Designing a minibinder against a response regulatory domain-containing protein

The target is a response regulatory domain-containing protein, or possibly one domain of it: MTATGLSGRSVFLVEDEVMIRMMVADMLEELGYRVAAEAGDINEAMRLAQSTEFDLAILDVNVNGKVISPVADVIMAKGCPFIFATGYGSSGLPEQYRDRPALQKPFQLDALSRTIEAALRGG

The starting binder: ESIAERLMKLYLRRLENAKDLEEIEMYYNILKFFHINYAKSPEEYKKYKKYIKEAEKIVKRKLQ

Computed backbone of the complex, before any changes:
């Protein structure tokens, strides 16, 4: 059993690049989280955001050139915490979410862990 | 053993079990990515280089 009760929590992951999505999913599992669902495009992400139960979401800011805001809006409406992932040279967060936690890719493992823990406590 | 090292060992196992060129290329590239990005000291860099050498042997055998 995890010391804080945060390990074992489930994560919804939205990332369009297959290699990065696999690496992040594996990192999450090594940190003790369960990956509840993964999406590689906006339409799949919208469907899964509505149909999947999860404790936290990790959302790439841009998915195949489309802004993640509609998916973030759905997750916000559910009352579920989420953090953003930003790529090299990517634009900042969507305007209405500019104060949300964000991680720059490629993730440092300790930064990923700390950011998830903070989001789950504050969320 | 660090999380990065555990993941590299996982990717070596997945590379060993890879069934097609797409999987071989993906796991090899992940291993190289980890060596470049997650070796935090000269000692870790040398250690992870051994994993890369093992990966190269696996790729050579599978592509033969």

All structures and binding changes here come from a model's predictions of each variant's interface, and none is measured.

Problem, round 1. Is p.Tyr11Ala, in the binder's first helix, likely to hurt the interaction compared with the parent, the best design so far?

Solution. Yes, it is predicted to hurt badly, so the starting design remains the parent. Tyr11 lies against the target's Asp26 and hydrogen bonds to it. Alanine has neither the ring nor the hydroxyl, and the model can no longer place the binder reliably. Either loss could be responsible.

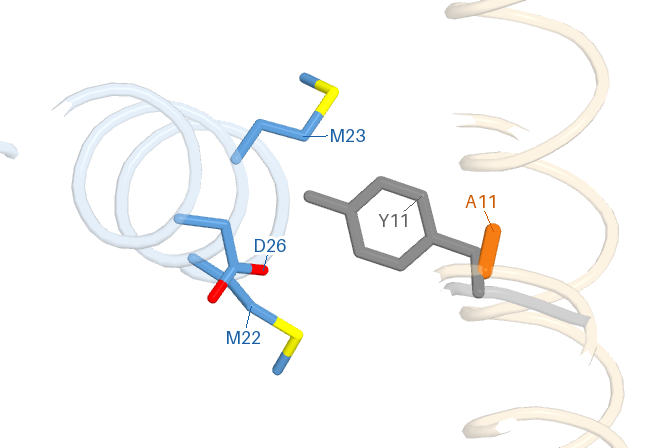
The p.Tyr11Ala variant laid onto the parent's pose near the target's Met22, Met23 and Asp26, with the old side chain gray, the new one orange and target residues blue. Throughout, dashed lines are the polar contacts of just the one model drawn; the description keeps to bonds found in a majority of the models.

Problem, round 2. Where does p.Leu7Val, one turn earlier in that helix, stand relative to the parent?

Solution. Far behind in predicted binding, and the swap is dropped. Leu7 rests against the target's Asp26, Met27 and Glu30, whereas the valine variant has no dependable placement. Valine is also hydrophobic, but it is shorter and branches next to the backbone, so reach and shape probably matter here.

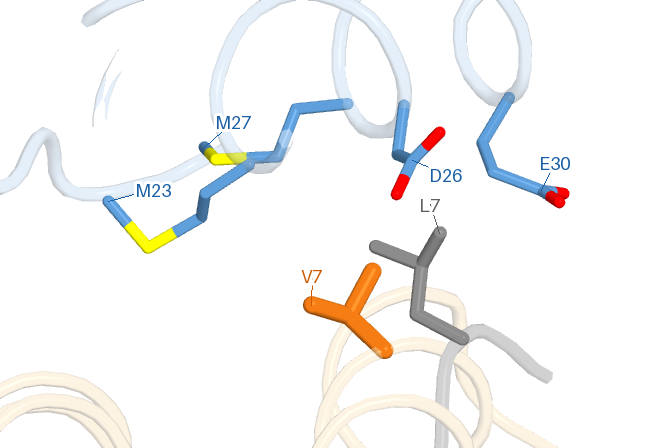
The p.Leu7Val swap with the target's Met23, Asp26, Met27 and Glu30.

Problem, round 3. True or false: p.Phe33Leu, in the binder's second helix, would outperform the parent.

Solution. False, it is predicted to underperform by a wide margin, and the parent stays. Phe33 covers the target's Met23 and Pro106. With leucine, the arrangement of the complex becomes uncertain. Methionine and proline both pair well with aromatic faces, which suggests that the flat ring offers something leucine cannot.

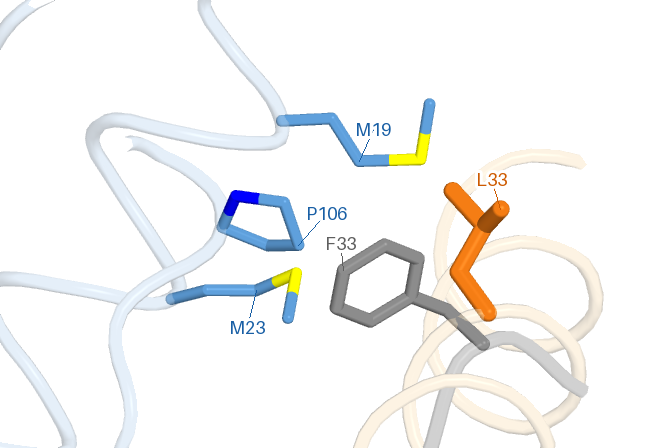
The p.Phe33Leu swap with the target's Met19, Met23 and Pro106.

Problem, round 4. Is p.Met26Leu, earlier in the second helix, likely to hurt the interaction?

Solution. No, the model expects it to help, and this variant becomes the parent. The binder's Met26 touches the target's Met22, and Leu26 keeps that contact while adding Met19. Leucine is less flexible than methionine and may give these two pliable side chains a firmer hydrophobic surface to settle against.

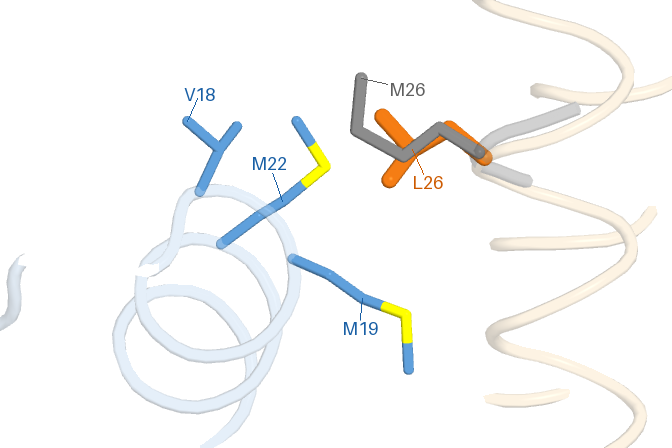
The p.Met26Leu swap with the target's Val18, Met19 and Met22.

Problem, round 5. Where does p.Leu7His/p.Tyr11His/p.Leu26Phe, spanning both helices, stand against the parent?

Solution. Far behind, by prediction, and none of these swaps is kept. The model finds no convincing way to dock the variant. Histidine brings polarity where Leu7 meets the target's Met27, and it is shorter than the Tyr11 that bonds to Asp26. Phenylalanine adds bulk beside the target's Met19 and Met22. Any of these could be at fault.

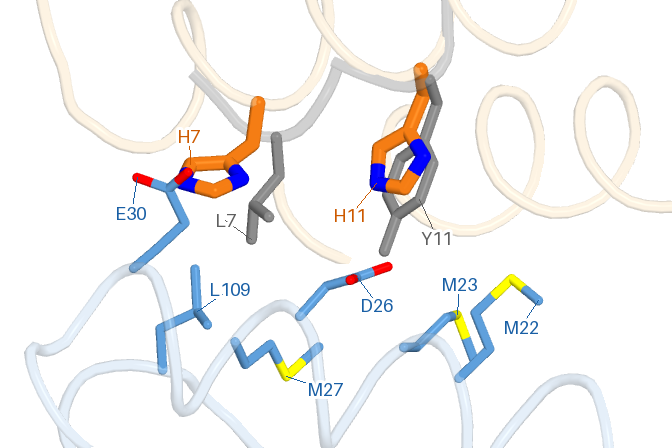
The p.Leu7His and p.Tyr11His swaps laid onto the parent's pose, with the target's Met22, Met23, Asp26, Met27, Glu30 and Leu109.

Problem, round 6. True or false: p.Leu10Lys/p.Phe33Trp/p.Phe34Ile, again spanning both helices, would outperform the parent.

Solution. False, it is predicted to underperform, so the parent stands. Leu10 only grazes the target's Asp26, whereas Lys10 forms salt bridges with Asp26 and Glu30. Trp33 keeps the parent's contacts with the target's Met19, Met23 and Pro106. But where Phe34 lies against Met23 and Met27, Ile34 merely brushes Met23. The binder's Tyr11 also shifts its packing from Asp26 to Met22. Lost hydrophobic cover plausibly outweighs the new charge pairs, though the swaps cannot be separated.

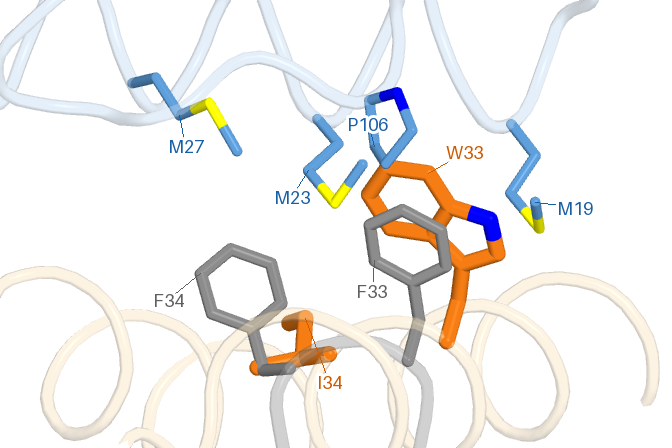
The p.Phe33Trp and p.Phe34Ile swaps with the target's Met19, Met23, Met27 and Pro106.

Problem, round 7. Is p.Asn29Gly, in the second helix, likely to hurt the interaction?

Solution. Yes, the predicted harm is large, and Asn29 stays. Both residues make only glancing contact with the target's Met19, so contacts do not explain the result. Glycine makes the backbone more flexible and may unsettle the helix that presents the neighbouring interface residues.

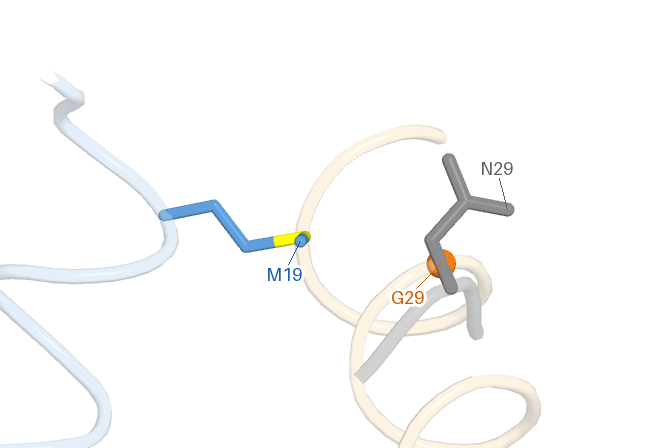
The p.Asn29Gly swap with the target's Met19.

Problem, round 8. Where does p.Phe33Leu stand when made on the parent that carries Leu26?

Solution. Far behind in the prediction, and it is set aside again. In this parent Phe33 spans the target's Met19, Met23 and Pro106, and leucine once more leaves the binder's position unresolved. The same result on two backgrounds strengthens the case for a ring here.

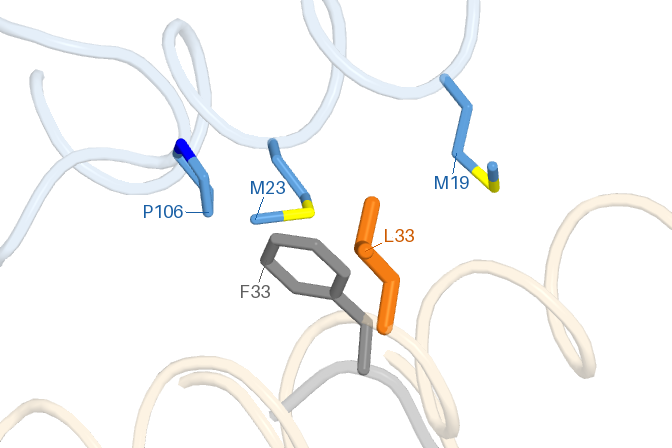
The p.Phe33Leu swap with the target's Met19, Met23 and Pro106.

Problem, round 9. True or false: p.Leu26Ile, in the second helix, would outperform the parent.

Solution. False, the two are predicted roughly to tie, and Leu26 is retained. Isoleucine keeps the contact with the target's Met22 but gives up Met19. That Met19 contact therefore seems insufficient to explain round 4. A compact, branched hydrophobic side chain may be what suits this position.

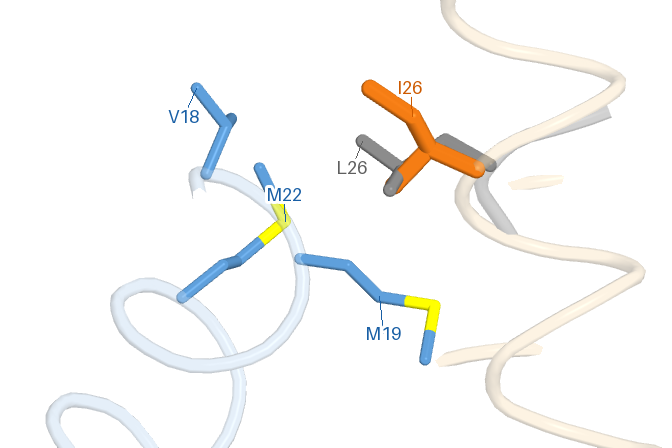
The p.Leu26Ile swap with the target's Val18, Met19 and Met22.

Problem, round 10. Is p.Ala4Ile, near the start of the first helix, likely to hurt the interaction?

Solution. No, it is predicted to help, and it joins Leu26 in the new parent. Ala4 scarcely reaches the target's Leu109, while Ile4 nestles against it. The binder's Tyr11 also gains contact with the target's Met22. The larger side chain probably fills a gap at this end of the interface and shields more nonpolar surface from water.

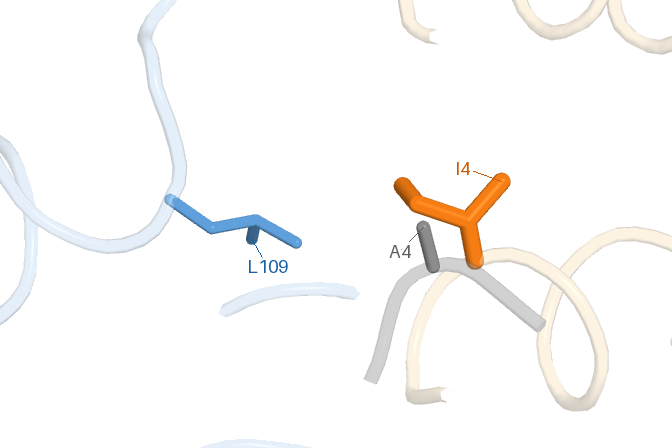
The p.Ala4Ile swap with the target's Leu109.

Problem, round 11. Where does p.Leu7Lys/p.Phe33Pro/p.Tyr38Trp, touching both helices, stand relative to the parent?

Solution. Far behind in predicted binding, and all three swaps are discarded. No trustworthy complex emerges. Lys7 could in principle pair with the target's Asp26 or Glu30, but it also puts a charge near Met27. Proline removes the aromatic ring at binder position 33 and tends to break helices. Tryptophan lacks the hydroxyl of Tyr38, a residue that hydrogen bonds to the backbone of the target's Phe107. Blame cannot be assigned to one swap.

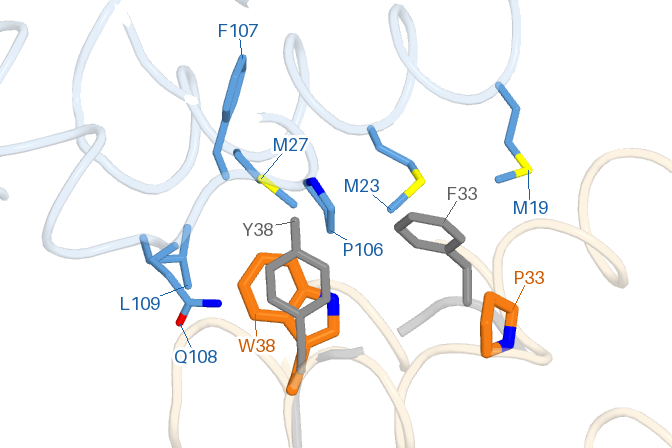
The p.Phe33Pro and p.Tyr38Trp swaps laid onto the parent's pose, with the target's Met19, Met23, Met27, Pro106, Phe107, Gln108 and Leu109.

Problem, round 12. True or false: p.Tyr38Trp alone, late in the second helix, would outperform the parent.

Solution. False, the model puts it far below the parent, which is kept. Tyr38 touches the target's Met27 and Phe107 and makes that backbone hydrogen bond. Trp38 holds only Met27, and the binder's Phe34 loses its own contact with Met27. The bigger ring apparently both forfeits a polar anchor and disturbs its neighbour.

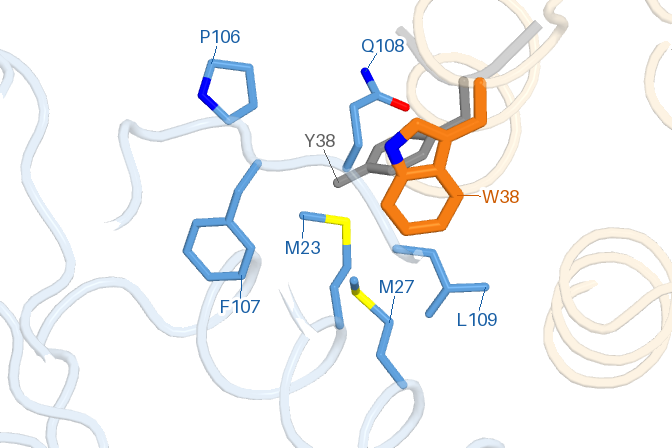
The p.Tyr38Trp swap with the target's Met23, Met27, Pro106, Phe107, Gln108 and Leu109.

Problem, round 13. Is p.Phe34Glu, in the second helix, likely to hurt the interaction?

Solution. Yes, severely according to the prediction, so Phe34 remains. Its ring sits on the target's Met23 and Met27, and with glutamate the model loses confidence in where the binder goes. Burying a carboxylate against methionines would strip away its water without supplying a partner charge. Together with round 6, this suggests a need for a large nonpolar side chain.

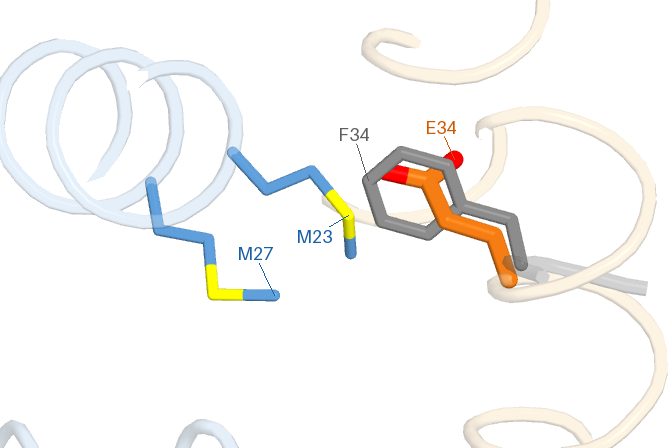
The p.Phe34Glu swap with the target's Met23 and Met27.

Problem, round 14. Where does p.Ile30His, also in the second helix, stand against the parent?

Solution. Far behind, as modelled, and the swap is not kept. Ile30 fits against the target's Met19 and Met23, while the histidine variant yields no well-defined complex. A rigid polar ring may be too wide for this spot, or poorly matched to its oily surroundings.

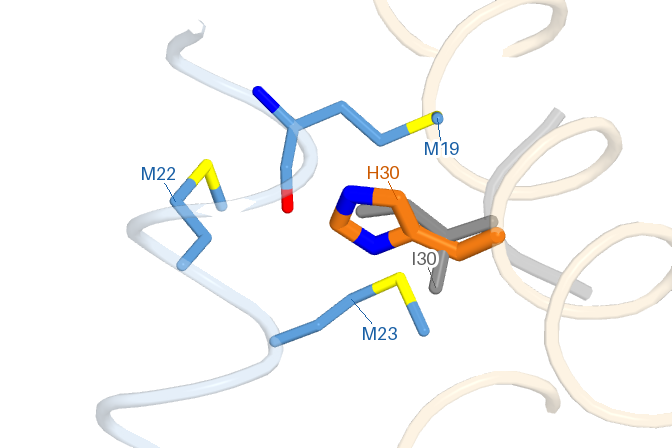
The p.Ile30His swap with the target's Met19, Met22 and Met23.

Problem, round 15. True or false: p.Ile30Ala/p.Phe33Tyr/p.Lys40Asn, in the second helix and the loop after it, would outperform the parent.

Solution. True, it is predicted to outperform it, and all three swaps pass into the new parent. Ala30, though small, still touches the target's Met19 and Met23. Tyr33 keeps Met19, Met23 and Pro106 and adds Ile20. Lys40 hardly meets the target's Gln108, whereas Asn40 hydrogen bonds to it, as two amides readily can. The binder's Tyr11 also picks up Met23. A smaller residue at position 30 may let the nearby rings settle closer, but no swap is tested alone, so the credit belongs to the set.

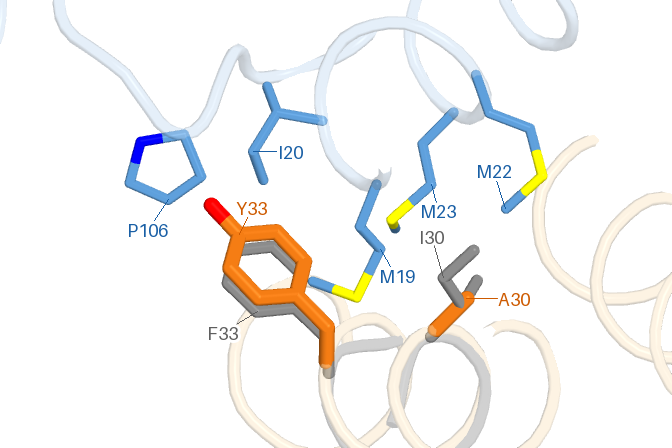
The p.Phe33Tyr and p.Ile30Ala swaps with the target's Met19, Ile20, Met22, Met23 and Pro106.

Problem, round 16. Is p.Tyr28Phe, in the second helix, likely to hurt the interaction?

Solution. No, the predicted interaction stays about the same, and the parent keeps Tyr28. Neither residue makes lasting contact with the target, so removing the hydroxyl probably changes little at the interface.

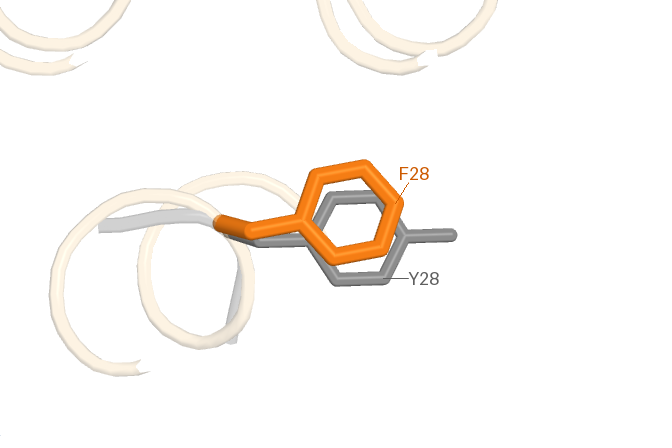
The p.Tyr28Phe swap, with no target residue close enough to be drawn.

The best design overall comes from round 15 and carries p.Ala4Ile/p.Met26Leu/p.Ile30Ala/p.Phe33Tyr/p.Lys40Asn. Its interface is confidently modelled, and its predicted binding is far better than that of the start.

Its sequence: ESIIERLMKLYLRRLENAKDLEEIELYYNALKYFHINYANSPEEYKKYKKYIKEAEKIVKRKLQ

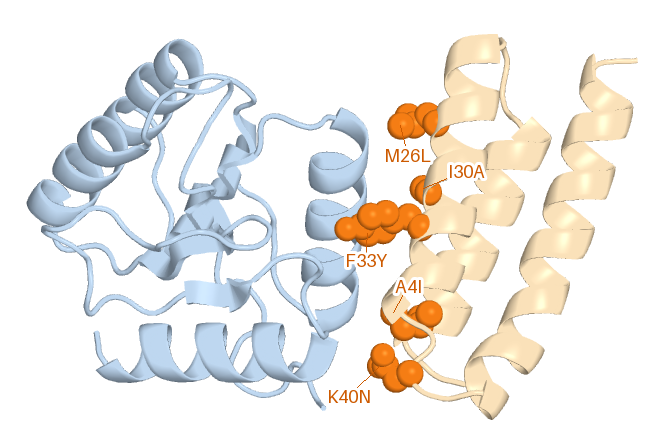
The whole final complex, with the target pale blue, the binder pale orange and the side chains that differ from the start as orange spheres.

What does this target want from a binder? The predictions favor nonpolar cover over its Met19, Met22, Met23 and Met27. On the binder, that means leucine or isoleucine at 26, a nonpolar residue at 30, which can be as small as alanine alongside Tyr33 and Asn40, and aromatic rings at 33 and 34. Leu7 covers the target's Met27, and Ile4 extends the patch to Leu109.

Around this core, the favored design has well-placed polar partners. Tyr11 bonds to the target's Asp26, Tyr38 to the backbone of Phe107 and Asn40 to Gln108. The binder's Arg6 and Arg14 form salt bridges with Glu30 and Asp26 respectively, although neither arginine is varied here.

The predictions argue against shrinking binder residues 7, 11 or 33, enlarging Tyr38 to tryptophan, placing polar or charged groups on the methionine patch, and putting glycine in the middle of the second helix. They also give no reason to trade hydrophobic packing for extra salt bridges.